The target is a SnoaL-like domain-containing protein from Actinomycetes.

Target sequence: MSTGTDDRAAIAAGIDDLYDAFLAGDRQRFDSHLHADVTTWETHLPGPLRTRAELDTYRDRRDAAGARPKLAVLAATDLRVDVWDDTAVARYVLVAEPKDGPAQHSRVTDVLRRTADGWRIVHHHSELLVPATA

Starting minibinder sequence: GIRQITLIIAKDKNGKYSLRLKIRDENGKVIKRIKPGEATEEEVEEVIEEVEEVIEENKEDVYPASVYVEIDEEDGDFFFYLTMIFRKRQ

A model of the two together, with the target as the first chain:
Amino acid sequence: MSTGTDDRAAIAAGIDDLYDAFLAGDRQRFDSHLHADVTTWETHLPGPLRTRAELDTYRDRRDAAGARPKLAVLAATDLRVDVWDDTAVARYVLVAEPKDGPAQHSRVTDVLRRTADGWRIVHHHSELLVPATA
Amino acid sequence: GIRQITLIIAKDKNGKYSLRLKIRDENGKVIKRIKPGEATEEEVEEVIEEVEEVIEENKEDVYPASVYVEIDEEDGDFFFYLTMIFRKRQ
Repeated sequence: MSTGTDDRAAIAAGIDDLYDAFLAGDRQRFDSHLHADVTTWETHLPGPLRTRAELDTYRDRRDAAGARPKLAVLAATDLRVDVWDDTAVARYVLVAEPKDGPAQHSRVTDVLRRTADGWRIVHHHSELLVPATA
Repeated sequence: GIRQITLIIAKDKNGKYSLRLKIRDENGKVIKRIKPGEATEEEVEEVIEEVEEVIEENKEDVYPASVYVEIDEEDGDFFFYLTMIFRKRQ
């Protein structure tokens, strides 16, 4: 059995690689971190993507429309990982910085399951943080 | 100049280290990578020194605009996750 520290390190490395794969445009590598049953909730979407097929469709349409974000930075920060047997939760702030513009911050919760091939994200919830203003 | 450093260091209760390093330049190219894997204590120390040297070598061109550290230590285990994001000086 893996220890909690080994699992945290594997999960943290996987989340870092997930966003590295996004920056590289490597959808196969990105998807290698996702469970087949992954669900996604994000602020900018009109509703949750309740299935992997809905995620695939969303991304196909986005990519066909040329709307893939052009980012200089996409990085998990303030990462905390908690592990309970074969289930884990990663909580972090995702920093997304366009090449020409201010960084955007999102509060992220990923729920993960252990599989034979490693940890996989089964649920991704991202909440865009709106800067405090006067 | 450099844009981002990600460093992950873990030590389990058996004293086994694991290590990941990634450094990206301002164009998004990864210029230094250590894939996740087992490391000795000496290798971890060498990587920390290398990160410090990289930061020093670039300090006239960039500054660390954001530094995020997560440290968790328990019963001889520890987990360290560093993200640094740099911006050009001007």

All structures and effects on binding described here are predicted by computation, and none is measured.

## Trial 1

Problem: What does I8F, a larger side chain on the binder's first strand, do to the starting design?

Solution: The modelled interface deteriorates. I8 rests against A12 and A13 on a target helix, whereas F8 cannot be placed with confidence. The ring may be too bulky, though that is a tentative reading.

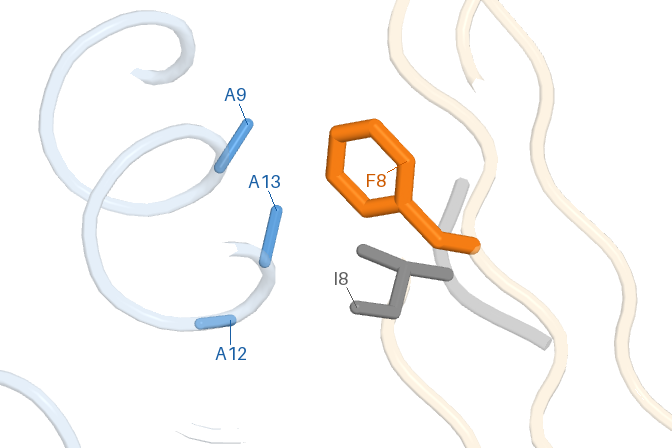
I8F, with the old side chain gray, the new one orange, and target A9, A12 and A13 blue. Only one of the repeated predictions is pictured each time, with dashes for its possible hydrogen bonds; the description keeps to bonds found in a majority of the models.

## Trial 2

Problem: How does S18F, on the second strand, fare?

Solution: It improves the modelled interface and enters the working design. S18 only grazes target A9, while F18 lies against both A9 and A13. These small alanines probably offer a flat, nonpolar surface for the ring.

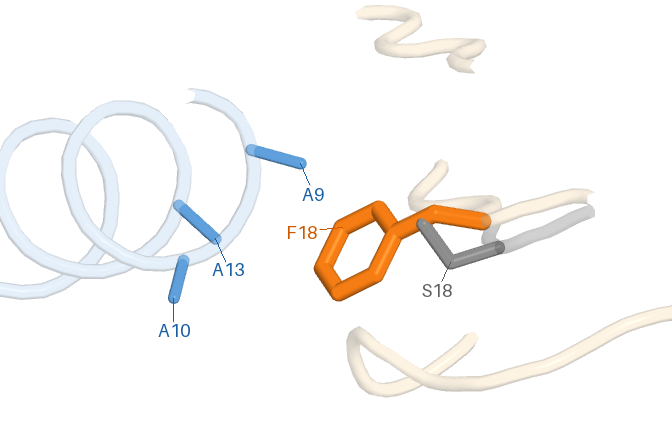
S18F beside target A9, A10 and A13.

## Trial 3

Problem: A10T adds a branched, polar side chain to the first strand. What follows?

Solution: The modelled interface deteriorates, so the binder keeps alanine. Threonine sits more closely against target T5 and A9, but binder Y81 loses its hydrogen bond to the target's A76 backbone. The added bulk may shift how the binder sits.

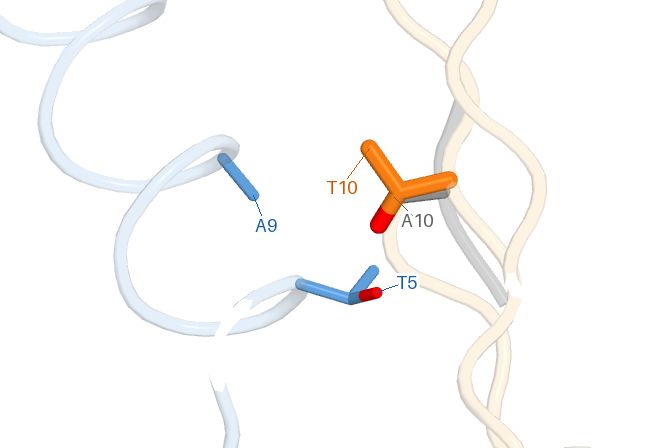
A10T with target T5 and A9.

## Trial 4

Problem: What comes of removing a negative charge from the first strand with D12N?

Solution: The modelled interface improves, and the change is kept. Binder D12 lies near the similarly charged target D6, whereas N12 touches it and forms a hydrogen bond. A likely repulsion gives way to an attraction with little change in size.

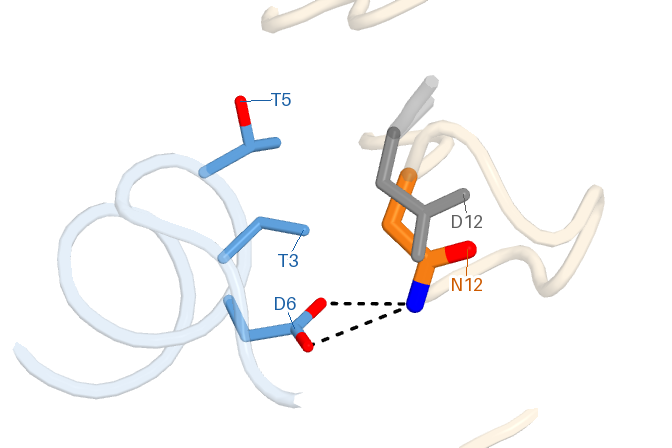
D12N near target T3, T5 and D6.

## Trial 5

Problem: R87K exchanges one positive residue for another in a binder loop. Does it matter?

Solution: The modelled interface is essentially unchanged, and R87 stays. In the working design either residue only brushes target E97, which suggests that little is at stake.

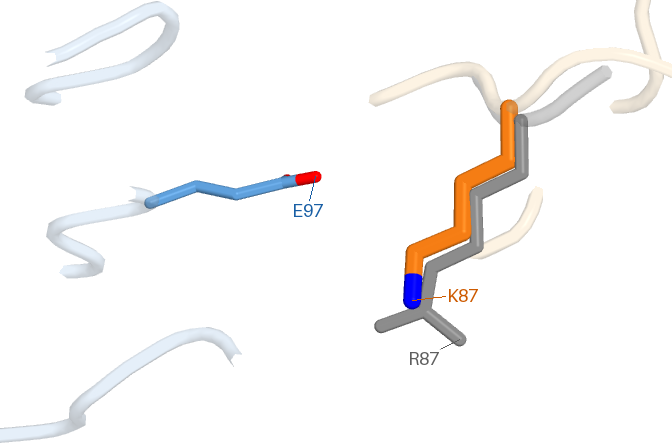
R87K and target E97.

## Trial 6

Problem: What is the effect of K11Q, on the first strand?

Solution: With glutamine the modelled interface deteriorates, so K11 remains. Both residues make only marginal contact with target T5, leaving the result unexplained.

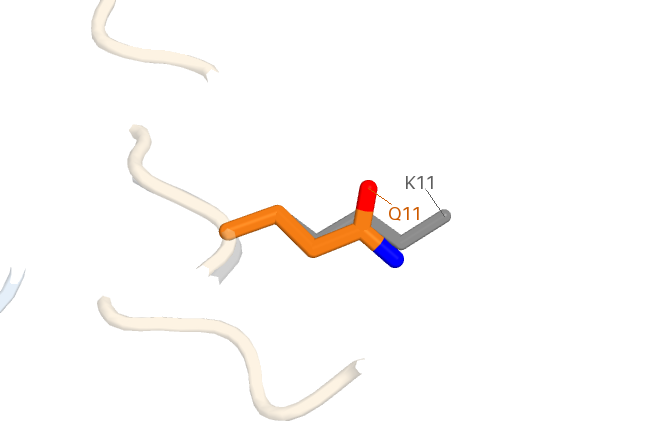
K11Q, with no target residue near enough to be drawn.

## Trial 7

Problem: R20Y trades a charge for an aromatic ring on the second strand. How does the design respond?

Solution: Its modelled interface improves, and Y20 is carried forward. Arginine's salt bridge with target D16 becomes a hydrogen bond, and the ring rests on target A13 and D16. Tyrosine seems to suit this boundary between nonpolar and acidic surface.

Elsewhere, binder T6 gains a hydrogen bond to target D16, binder I8 reaches target A9, and binder R33 pairs with target D17, although binder N12 and F79 lose some packing.

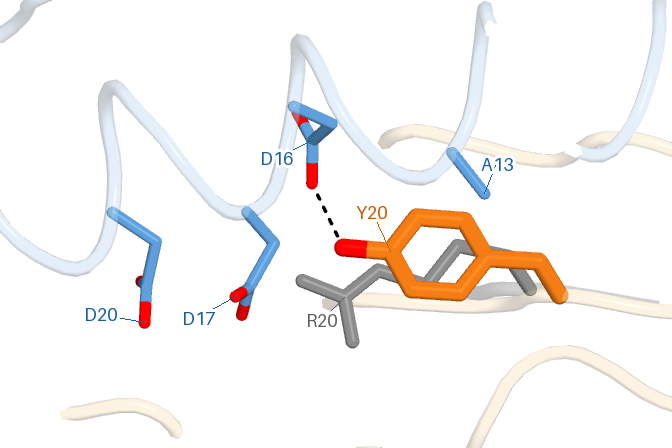
R20Y among target A13, D16, D17 and D20.

## Trial 8

Problem: What happens when R3L puts a nonpolar residue early in the first strand?

Solution: The modelled interface deteriorates, and R3 is retained. Arginine lies against target V73, while leucine finds no lasting contact, probably because it is too short.

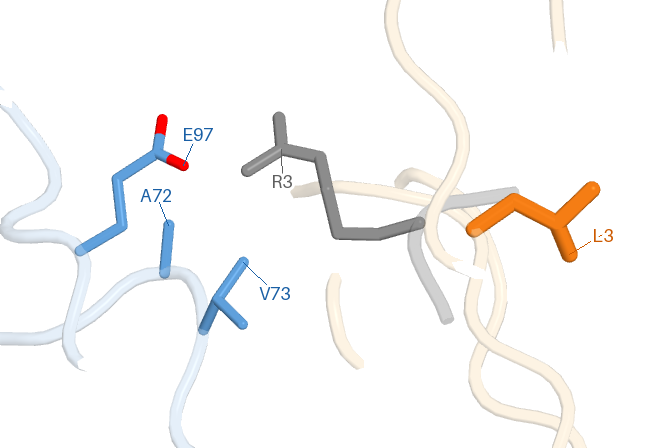
R3L with target A72, V73 and E97.

## Trial 9

Problem: F79G removes a side chain from the fifth strand. What is the outcome?

Solution: The change makes the modelled interface deteriorate and is dropped. F79 covers target R8 and A9, whereas glycine scarcely reaches target T5. Binder Y81 and T83 also lose their hydrogen bonds to the target's A76 backbone. New hydrogen bonds from binder Q4 and R24 apparently cannot make up for the missing ring.

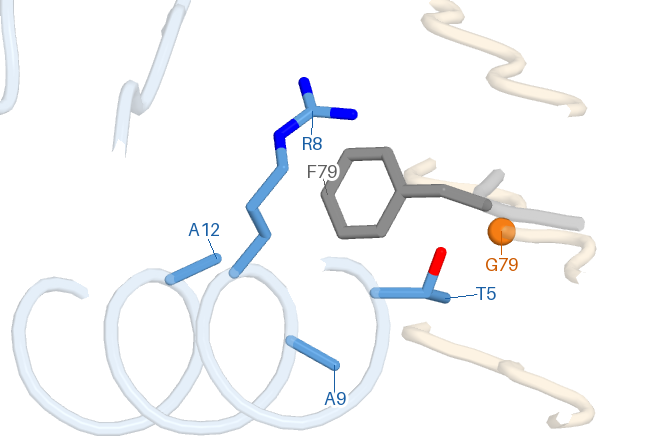
F79G beside target T5, R8, A9 and A12.

## Trial 10

Problem: How does the second strand take to K22I?

Solution: The modelled interface deteriorates sharply, so K22 stays. Lysine forms salt bridges with target D16 and D20, while isoleucine merely leans on D20. Binder T6, R33 and T83 lose polar contacts too, although binder R3 gains one. A nonpolar group probably serves this acidic patch poorly.

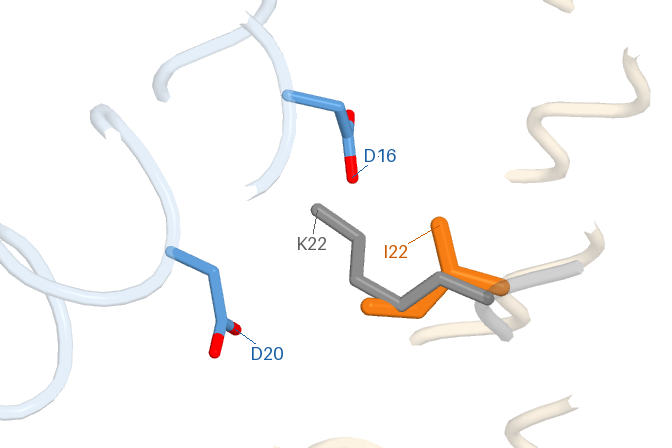
K22I with target D16 and D20.

## Trial 11

Problem: What about K22N, a neutral but polar residue at the same position?

Solution: Again the modelled interface deteriorates, though less severely, and lysine is kept. N22 forms hydrogen bonds to target D16 and D20 in place of the salt bridges. The partners are the same, which suggests that the charge itself matters.

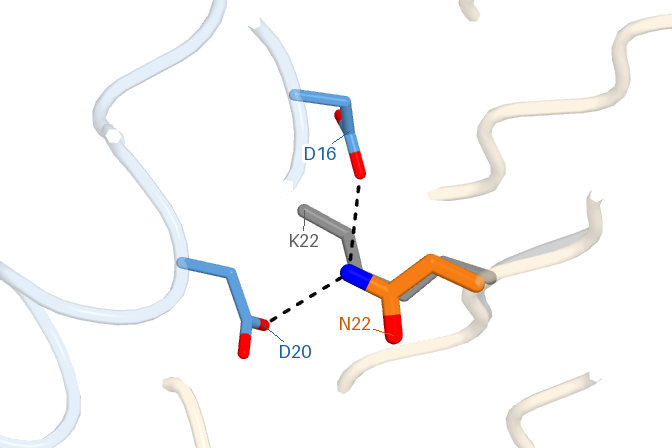
K22N facing target D16 and D20.

## Trial 12

Problem: Does D77Y, on the fifth strand, help or hurt?

Solution: The modelled interface deteriorates, leaving D77 in place. Both residues touch target T5, but only aspartate forms a hydrogen bond with it. Binder D72 also loses its packing against target R8. These losses may outweigh the contact that binder F79 regains with target A12.

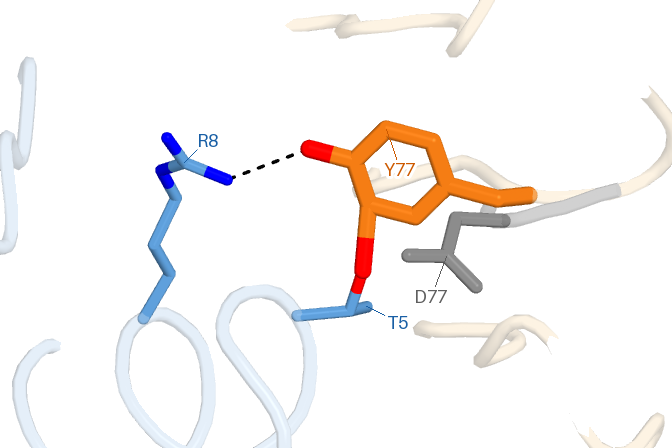
D77Y near target T5 and R8.

## Trial 13

Problem: F18L swaps a second-strand ring for a smaller nonpolar side chain. What results?

Solution: Leucine makes the modelled interface deteriorate, so F18 remains. The ring spans target A9, A10 and A13, while leucine settles against target D6 instead. Together with the serine comparison, this suggests that the alanine patch favors a broad, flat partner.

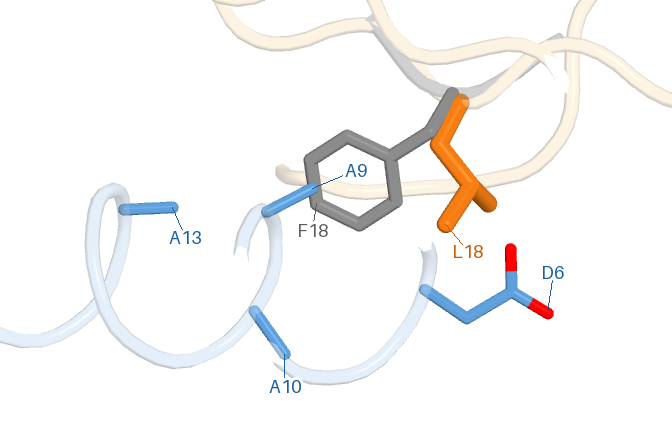
F18L with target D6, A9, A10 and A13.

## Trial 14

Problem: What does shrinking a fifth-strand residue with Y81N do?

Solution: The modelled interface holds roughly steady, and the working design keeps Y81. Tyrosine contacts target A12 and L79 and forms a hydrogen bond to the A76 backbone, whereas asparagine only skims A12 and L79. Binder T83 loses contacts as well. A new salt bridge between binder R3 and target E97 may compensate, but the contacts do not fully explain this tolerance.

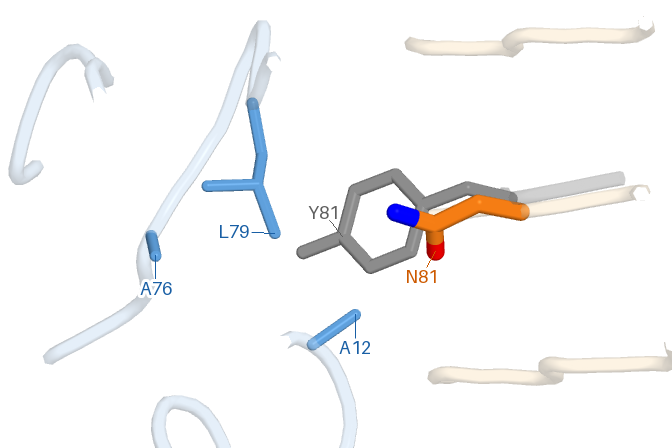
Y81N beside target A12, A76 and L79.

## Trial 15

Problem: P64S replaces a proline in the fourth strand. How does it compare with the working design?

Solution: The modelled interface improves, and S64 is adopted. Proline has no stable target contact and serine hardly meets target T77, so the benefit looks indirect. Binder Y63 gains a hydrogen bond to target H105, binder S66 gains one to the target's D78 backbone, and binder R3 pairs with target E97, while binder R33 and Y68 give up contacts. Proline restricts the backbone, and removing it may let the strand settle differently.

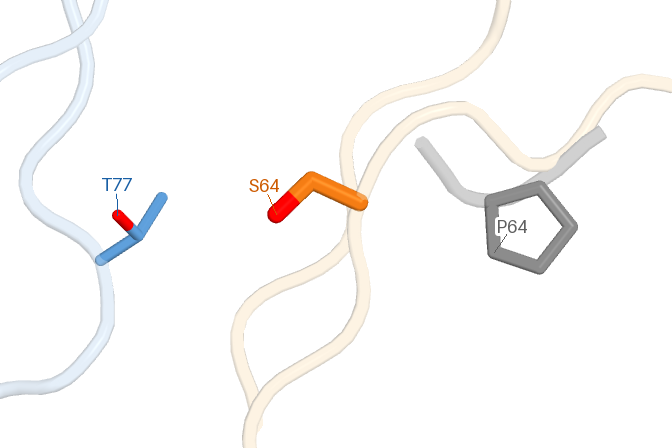
P64S near target T77, with the old binder laid onto the new pose.

## Trial 16

Problem: What is the result of placing another tyrosine on the second strand with K22Y?

Solution: The modelled interface deteriorates, and the change is discarded. Y22 touches target D20 and forms a hydrogen bond with it, but lysine's salt bridges to target D16 and D20 are gone. A new bridge between binder E70 and target R8 appears insufficient to replace them.

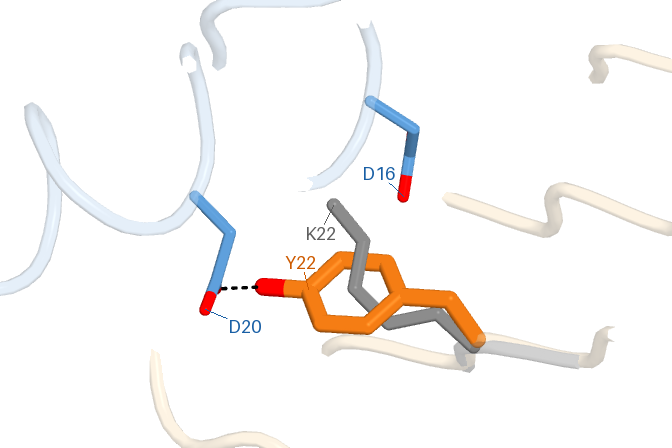
K22Y alongside target D16 and D20.

## What the target wants from a binder

The best design overall carries D12N/S18F/R20Y/P64S. Its modelled interface is greatly improved over the start and is predicted with confidence.

Final sequence: GIRQITLIIAKNKNGKYFLYLKIRDENGKVIKRIKPGEATEEEVEEVIEEVEEVIEENKEDVYSASVYVEIDEEDGDFFFYLTMIFRKRQ

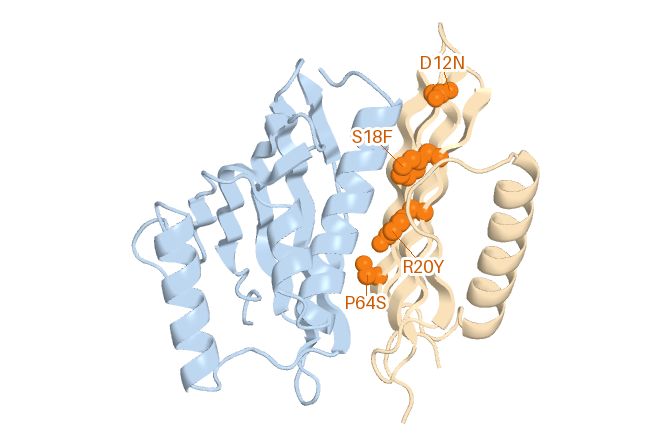
The whole final complex, with the target pale blue, the binder pale orange, and side chains that differ from the start as orange spheres.

Over the target's helical face around A9, A12 and A13, the predictions favor fitted nonpolar cover from binder I8, F18 and F79, with a small alanine at binder position 10. At the acidic target residues D16 and D20, they favor a positive lysine at binder position 22, supported by hydrogen bonds from binder T6 and Y20 and salt bridges from binder R24 and R33. Near target D6, they prefer a neutral amide to an acid at binder position 12.

Along the target's strands, the predicted interface draws on the binder's long, positive R3, nonpolar I85, and hydrogen-bonding Y63, S66, Y68 and T83, with serine preferred to proline at position 64. Binder positions 81 and 87 tolerate the changes tried. The predictions argue against enlarging binder I8 or A10, removing the rings of F18 or F79, making the changes tried at R3, K11 or D77, and above all trading the charge of K22 for a nonpolar side chain.